# Fitting a nanobody to a flavin reductase

The surface this nanobody covers is mostly loop, bordered by short stretches of helix and strand, with exposed leucines lying among charged side chains. It belongs to a flavin reductase family protein from Acidobacteriota.

Target sequence: MAPGGVYKLLASLVVPRPIAWVVSRSTKGHLNAAPFSFFNMLASDPPVVGVGFGMHSTGADKDTYTNIIETEEFTVHIVTEETAEAMNITAVEAPHHVNEIELAGLTLAPGVAVKTPRILESPAALECRLLQTIQPGRTSKIILGEVVYAHVLTSAFSDLEKLNMDVHAIHQIGRMQGGLGGGYTRTRDTFDIPRPVWKERS

Starting nanobody: QVQLQESGGGLVQAGGSLRLSCAVSGITFSLYYMYWYRQAPGKQRELVAIINPDGVTGYADSAKGRFTISRDNTKNTVYLQMDNLKPEDTAVYYCNAKRGLSNYWGQGTQVTVSS

This is the structural model for those sequences.
């Protein structure tokens, strides 16, 4: 199978993919924002997320990856129906000097645990420190980030003290395919299946 | 119906201050992102400031250090305190409320800063 064929197959089968809308900072202080759909929660103790990177179309590493390796921190934002257009603008492959955050009309708020700021328009953001890098092949890079602080609008909680979130409050979207023609899905239509409980006879 | 009513605009000399207010009705104000935008003649409307439902603020570079956005959820009102005003701040200032797909605009209030 041609290399592009494997990507197309996997990107069509592994859906919906969560989207990491990542802000990162260079050592010179230049900010970058870009979305990545090779993203998931991978551990809870410590809390770990994973983000996978391909190469820039020029063959260089993505700016986001380079920034994370150099500064060892980043912020991940949950993408919603409301922020999808702004996120899509930040997906452009722009020259290094272009500020995608300004291009998308976004504003920043300072972090608490990391120096990398967060996108204020997002209802949810995760401050992350680089935990580990993994290179599974010649061109692919994966990072593991430890979540060290979380920002979530209080209106997204059904019970703030217990950290119970209303699953419909944020309107998260997922990535459905790859490339220029791929789409997104809403997460409004959900259903429940009760988990069975093992009961022992006494 | 939803109404956003700006007030507090006017003519002020450079270096002066104004406080804009936007009174909001017809929505659950505390759940909305609130914005101030401005538009000078012949220019595009531009963001000035944002305040999210939990009170976290953000500013355009042109406003940082001089302007302060705030909200009072008991009065359903968002404010823009504008200090050290400059002639280039002359514009119509608009209040904007967003939540989900809902997006409401006020009619605007004129701010004119004379040199």
């Amino acid at each position: 199978m041609a290399p592009g064929g494997v990507y197309k197959l996997l990107a069509s089968l592994v859906v919906p993919r969560p989207i990491a809308w990542v802000v990162s900072r260079s050592t010179k202080g230049h900010l970058n924002a870009a979305p990545f759909s090779f993203f998931n929660m991978l551990a809870s103790d410590p809390p770990v997320v994973g983000v996978g990177f391909g190469m820039h179309s020029t063959g260089a590493d993505k700016d986001t990856y380079t920034n994370i390796i150099e500064t060892e921190e980043f912020t991940v934002h949950i993408v919603t129906e409301e922020t999808a257009e702004a996120m899509n603008i930040t997906a452009v492959e722009a020259p290094h000097h272009v500020n995608e955050i300004e291009l998308a009309g976004l504003t920043l708020a300072p972090g608490v645990a990391v120096k990398t700021p967060r996108i204020l328009e997002s209802p949810a953001a995760l401050e992350c420190r680089l935990l580990q890098t993994i290179q599974p092949g010649r061109t692919s890079k994966i990072i593991l980030g430890e979540v060290v602080y979380a920002h979530v609008l209080t209106s997204a909680f059904s019970d703030l003290e217990k950290l119970n979130m209303d699953v419909h409050a944020i309107h998260q979207i997922g990535r459905m395919q790859g490339g220029l023609g791929g789409g997104y899905t809403r997460t409004r239509d959900t259903f429940d299946i009760p988990r069975p409980v093992w009961k022992e006879r006494s | 119906q939803v109404q956003l009513q700006e007030s507090g605009g006017g003519l002020v000399q450079a270096g002066g201050s104004l406080r804009l207010s936007c009174a909001v009705s017809g929505i659950t104000f505390s759940l909305y992102y609130m914005y101030w935008y401005r538009q000078a003649p012949g220019k595009q409307r531009e963001l000035v400031a944002i305040i999210n439902p939990d009170g976290v603020t953000g500013y355009a570079d042109s406003a940082k250090g001089r302007f302060t956005i705030s909200r009072d959820n008991t009065k359903n009102t968002v404010y823009l305190q504008m200090d050290n005003l400059k002639p280039e701040d002359t514009a119509v200032y608009y209040c904007n409320a967003k939540r989900g797909l809902s997006n409401y605009w006020g009619q605007g209030t004129q701010v004119t800063v004379s040199s």

Every structure and binding outcome here is a computed prediction, with no affinity measurement behind it. Residues are numbered sequentially along each chain, not by an antibody scheme.

In the starting model, the binder's CDR1 and CDR2 loops make most of the contacts. Its I50, N52 and V56 gather around target L120, while Y33, P53 and D54 meet target L153. Each mutant is built on the best design so far and compared with it.

## Y33R + D54E + G58S + G100A

Does this mutant give the target a stronger partner?

Prediction: No, a far weaker one.

Binder Y33 and D54 originally hydrogen-bond to target E121 and T154, respectively, while both glycines only graze the surface. The mutant has no reliable pose. Disturbing two hydrogen-bonding residues may explain that, but no single replacement can be blamed.

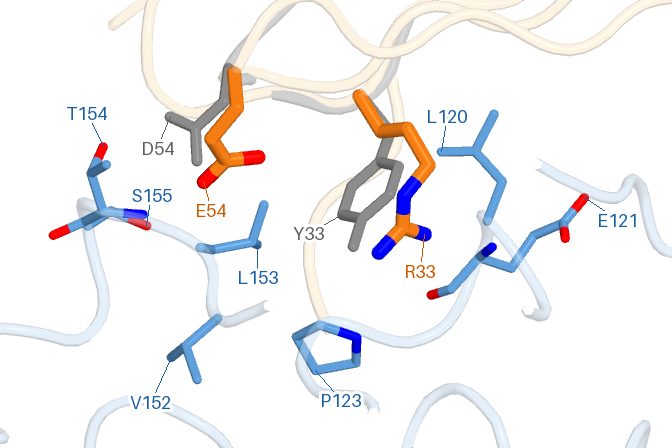
Y33R and D54E laid onto the earlier pose near target E121, L153 and T154, with old side chains gray, new ones orange and target residues blue. Only one of the repeated predictions is pictured each time, with dashes for its possible hydrogen bonds; the description keeps to bonds found in a majority of the models.

## V56D

Would V56D count as affinity maturation?

Prediction: No, affinity stays flat.

In CDR2, valine rests against target L120, whereas aspartate forms a salt bridge with target R118. Trading a hydrophobic contact for a charge pair appears to break even, so valine stays for now.

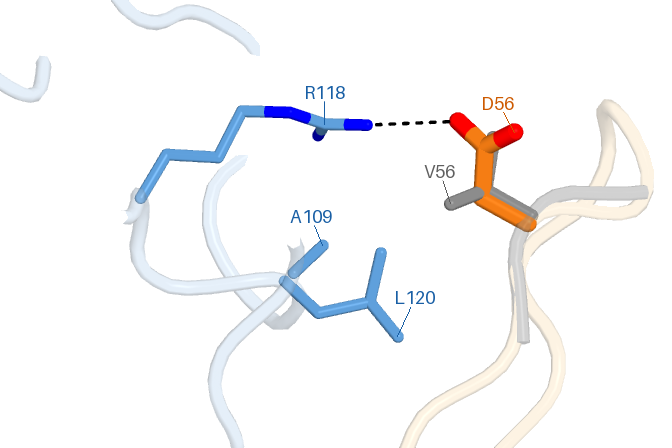
V56D with target A109, R118 and L120.

## P53F

True or false: P53F outperforms the best design so far.

Prediction: False, it falls far behind.

The CDR2 proline sits against target L153, and with phenylalanine the model cannot place the binder reliably. The larger ring may not fit, or the loop may need proline's rigidity.

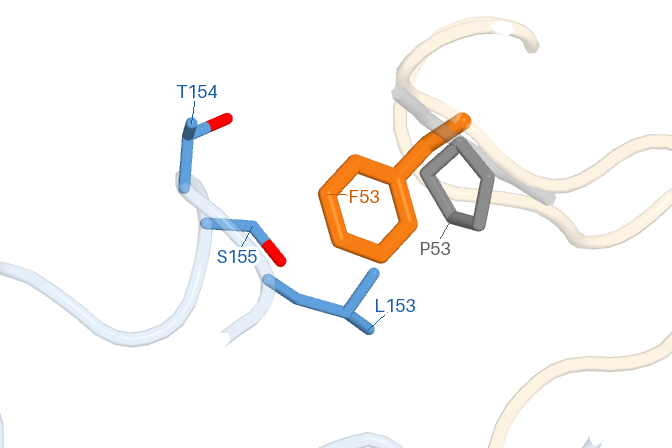
P53F laid onto the earlier pose, with target L153, T154 and S155.

## V56M + G58V

Does this pair make a stronger partner?

Prediction: No, a much weaker one.

Binder V56 contacts target L120, and G58 skims target L108 and L120. With both enlarged, no convincing complex emerges. Position 56 has already tolerated a change, so crowding at 58 is plausible, though unproven.

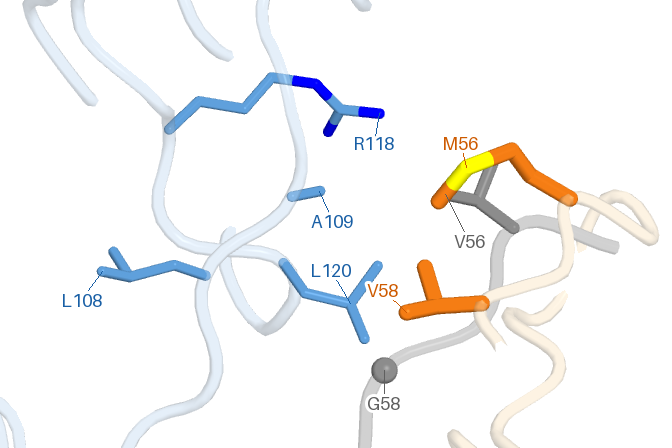
V56M and G58V with target L108, A109, R118 and L120.

## Y33N + G58W

Do these replacements mature affinity?

Prediction: No, they erode it severely.

The binder loses the ring that lies against target E121 and L153 and gains a very bulky one at 58, beside target L120. Either could explain why the docking becomes uncertain.

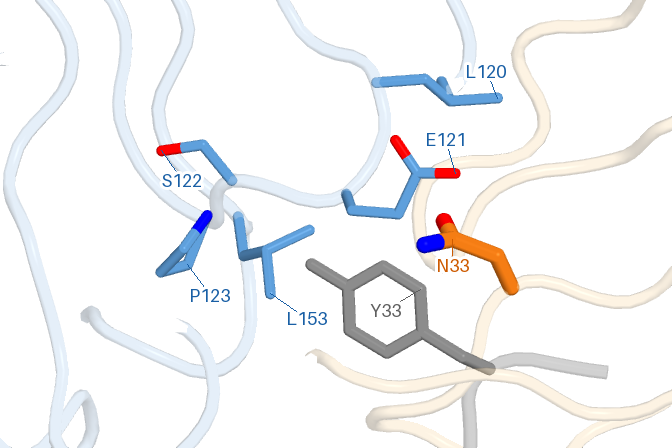
Y33N with target L120, E121 and L153.

## T57I + Y59W + G100H + L101N

True or false: this mutant beats the best design so far.

Prediction: True, it binds more tightly.

In CDR2, Y59 has no lasting contact, but W59 lies against target L108, A109, P110 and P117, and its backbone hydrogen-bonds to that of L108. Tryptophan's broad ring suits such a nonpolar patch. In CDR3, G100 only brushes target E82, whereas H100 hydrogen-bonds to it and also contacts target H171.

Binder positions 57 and 101 remain peripheral. The new contacts suggest W59 and H100 as contributors, but the gain belongs to the group, and all four carry forward.

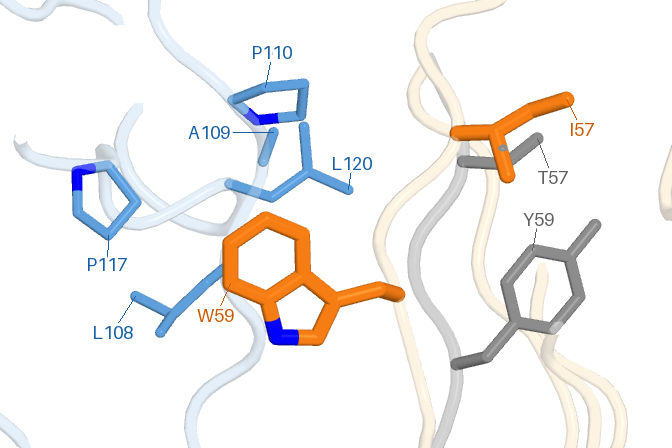
Y59W and T57I with target L108, A109, P110, P117 and L120.

## R99H

Does R99H give the target a stronger partner?

Prediction: Yes, a stronger one.

Neither residue at this CDR3 position touches the target consistently, so contacts do not explain the gain. An effect on loop shape is possible. H99 is kept.

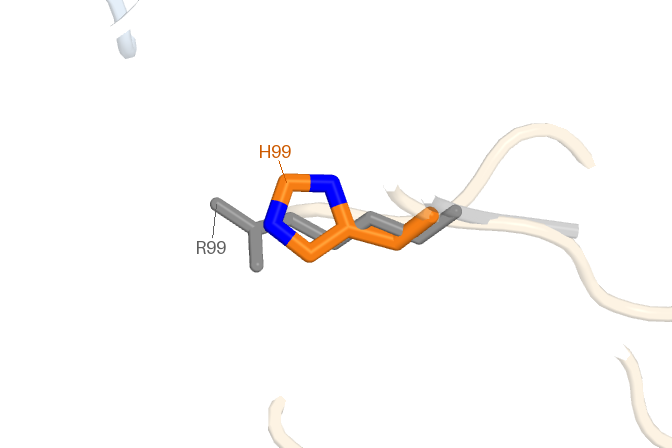
R99H, with no target residue close enough to draw.

## Y35R + V56D

Is this pair an affinity-maturing change?

Prediction: Yes, affinity improves.

Binder D56 again swaps contact with target L120 for a salt bridge to R118. In CDR1, R35 only grazes target E121, as tyrosine did, though its positive charge may suit that acidic neighbor. V56D alone was neutral on an earlier background, so the gain could reflect R35, the pairing or the changed context. Both carry forward.

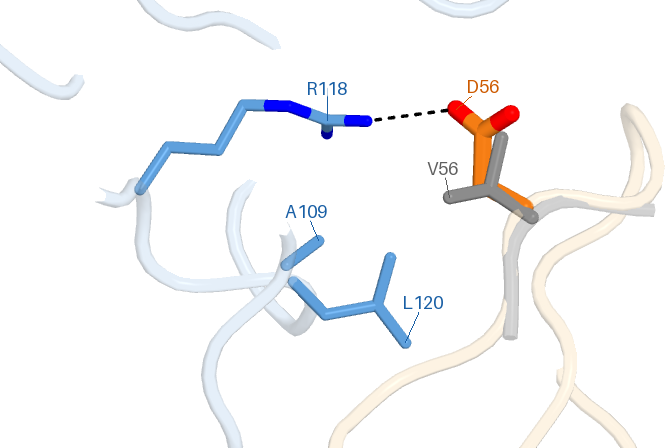
V56D with target A109, R118 and L120.

## Y33F + I57T

True or false: this mutant outperforms the best design so far.

Prediction: False, the two tie.

By now, binder Y33 hydrogen-bonds to the backbone of both target L120 and E121. Phenylalanine gives up those bonds but still lies against E121 and L153, while position 57 remains marginal. This suggests the ring matters more than its hydroxyl. Neither replacement is adopted.

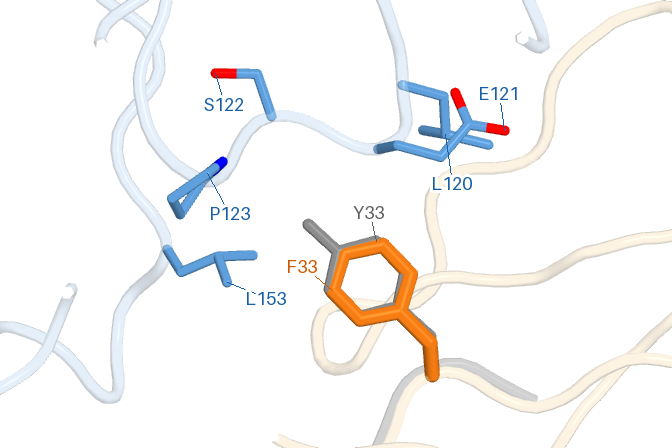
Y33F with target L120, E121 and L153.

## I50R

Does I50R make a stronger partner?

Prediction: No, a far weaker one.

The CDR2 isoleucine nestles among target T107, L120 and E121. Arginine forms a salt bridge with E121 and hydrogen-bonds to T107 and the G105 backbone, but loses contact with L120. Binder Y33 and H100 also lose their bonds to the backbones of target L120 and A169, respectively. The new polar contacts apparently cannot make up for a disturbed hydrophobic fit.

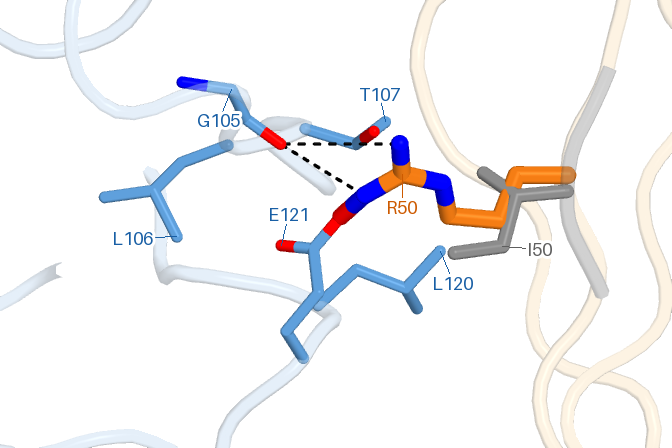
I50R with target G105, T107, L120 and E121.

## L31A

Would L31A count as affinity maturation?

Prediction: No, affinity declines.

This CDR1 leucine only brushes target S155. Alanine loses that touch, and binder Y33 loses its bond to the target L120 backbone. These small changes explain little, but leucine may help support the loop.

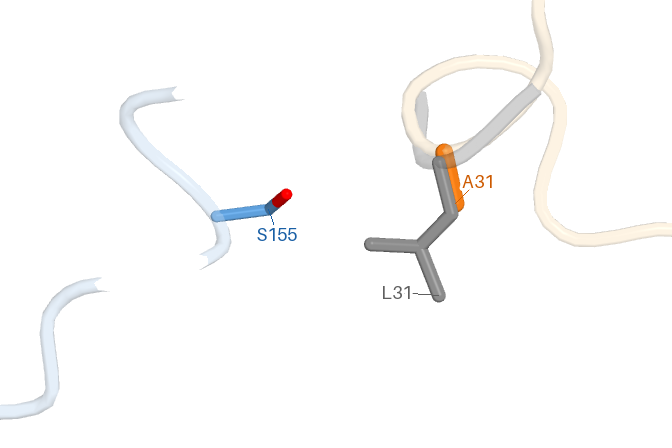
L31A with target S155.

## R35K + I50R + N52Q + G58V

True or false: this mutant beats the best design so far.

Prediction: False, it trails by a wide margin.

Binder I50, N52 and G58 all border target L120, and R35 lies near target E121. After the replacements, no dependable pose remains. I50R was very costly alone and may be enough to explain the drop, leaving the other three unresolved.

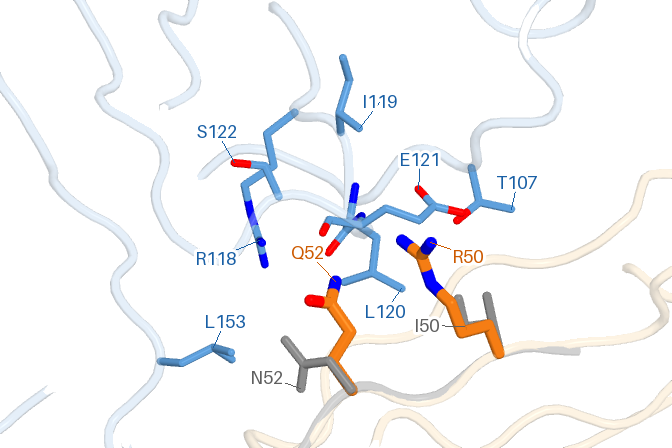
I50R and N52Q laid onto the earlier pose, with target T107, L120, E121 and L153.

## Y33N + D56F

Does this pair give the target a stronger partner?

Prediction: No, a much weaker one.

The binder shifts to a different pose. Its N33 keeps none of tyrosine's steady contacts, and F56, unable to form the salt bridge with target R118, settles against target V152, F157, L160 and L163. Those hydrophobic contacts belong to another arrangement and do not extend the original interface.

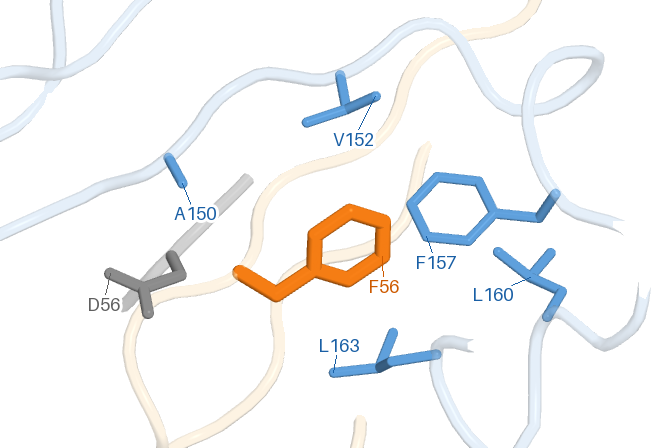
D56F with target V152, F157, L160 and L163, the old binder laid onto the new pose.

## W59I

Does W59I mature affinity?

Prediction: No, it erodes it.

Isoleucine loses tryptophan's contacts with target L108, P110 and P117, including the backbone hydrogen bond, and binder Y33 loses its bond to target L120. This single replacement supports a real role for W59. Since tyrosine also made no steady contact here, the large ring's reach seems to matter.

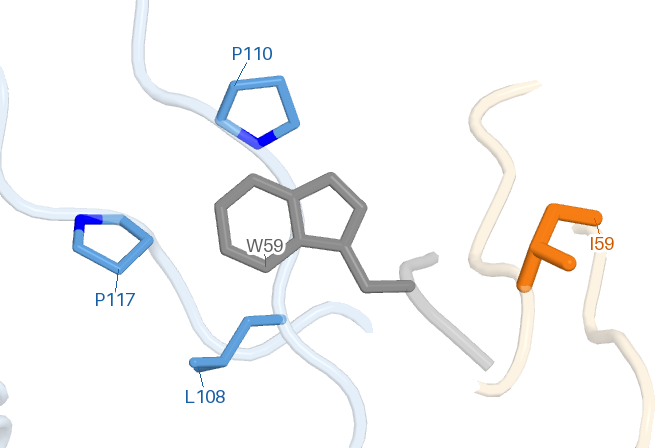
W59I with target L108, P110 and P117.

## N101D

True or false: N101D outperforms the best design so far.

Prediction: False, they are about level.

In CDR3, N101 just touches target E82, and aspartate puts a like charge nearby, apparently at little cost. Binder Y33 again loses its bond to target L120, suggesting that this loss alone does not explain the earlier declines. N101 stays.

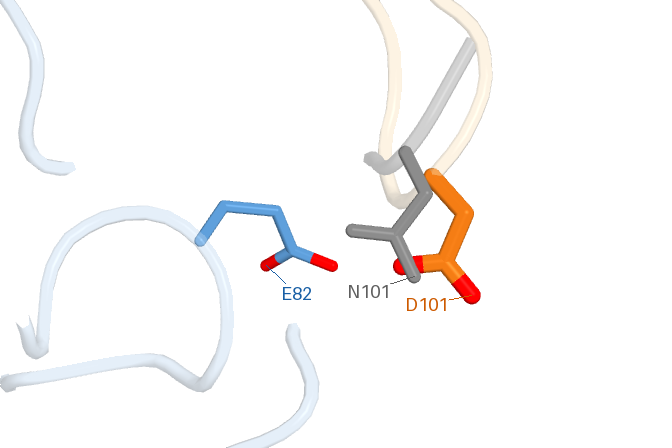
N101D with target E82.

## G58P

Does G58P make a stronger partner?

Prediction: No, a far weaker one.

The binder's glycine lies close to target T107, L108 and L120, and proline leaves no credible pose. Every mutant that replaces G58 fares badly, though only this one isolates it. The position may need glycine's small size or its backbone freedom.

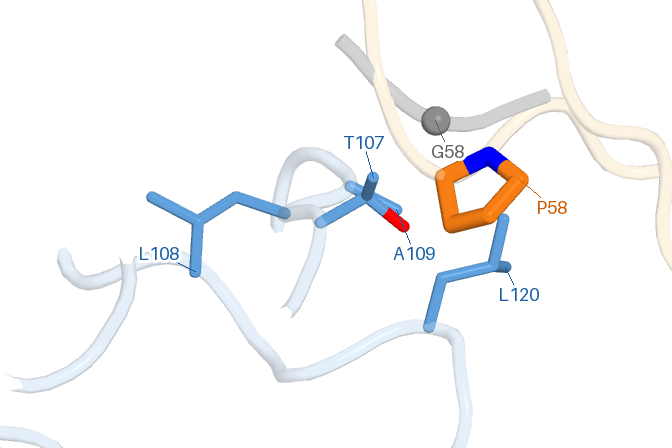
G58P laid onto the earlier pose, with target T107, L108, A109 and L120.

## Y33H

Is Y33H an affinity-maturing change?

Prediction: No, affinity falls.

Histidine only skims target L120 and E121, losing tyrosine's hydrogen bonds and its contact with L153. Binder I50 also loses contact with target E121, and H100 its bond to target E82. Given that phenylalanine was tolerated, a smaller, more polar ring seems to fill this site poorly.

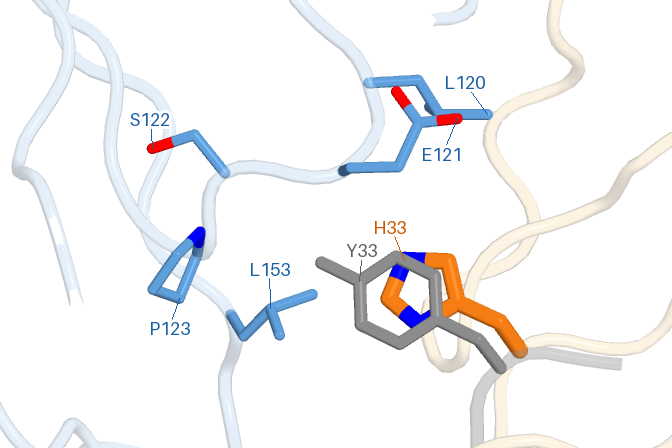
Y33H with target L120, E121 and L153.

## The resulting design

The best design overall carries Y35R + V56D + T57I + Y59W + R99H + G100H + L101N. It has a confidently modelled interface and is predicted to bind far better than the starting nanobody.

Final sequence: QVQLQESGGGLVQAGGSLRLSCAVSGITFSLYYMRWYRQAPGKQRELVAIINPDGDIGWADSAKGRFTISRDNTKNTVYLQMDNLKPEDTAVYYCNAKHHNSNYWGQGTQVTVSS

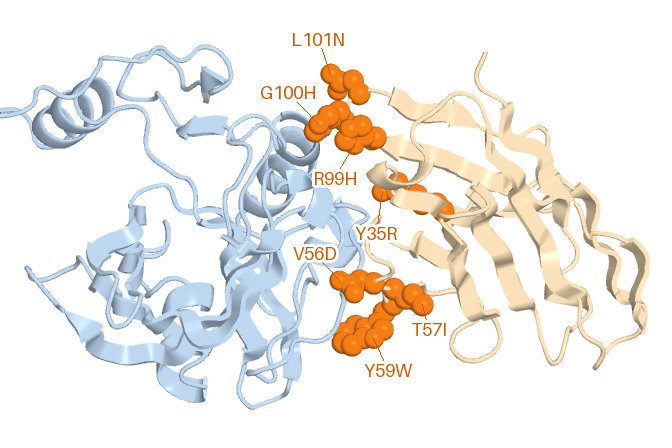
The final complex, with the target pale blue, the binder pale orange and side chains that differ from the start as orange spheres.

## What this target wants from a binder

The predictions favor a close fit around target L120, E121 and L153. On the binder, that means tyrosine or perhaps phenylalanine at 33, hydrophobic I50, compact P53 and glycine at 58. N52 and D54 complete this core, with D54 hydrogen-bonding to target T154, though neither is tested alone.

Around the core, the models favor tryptophan at 59 against target L108, P110 and P117. The best design also pairs D56 with target R118 and H100 with target E82, H171 and the A169 backbone, although neither shows a benefit in isolation. L31 and H99 are preferred despite little or no contact, while 57 and 101 appear more forgiving.

The predictions argue against arginine at 50, a bulky ring at 53, replacing G58, and smaller side chains at 31, 33 or 59. A new salt bridge is no guarantee of improvement here, especially when it costs the contact between binder I50 and target L120.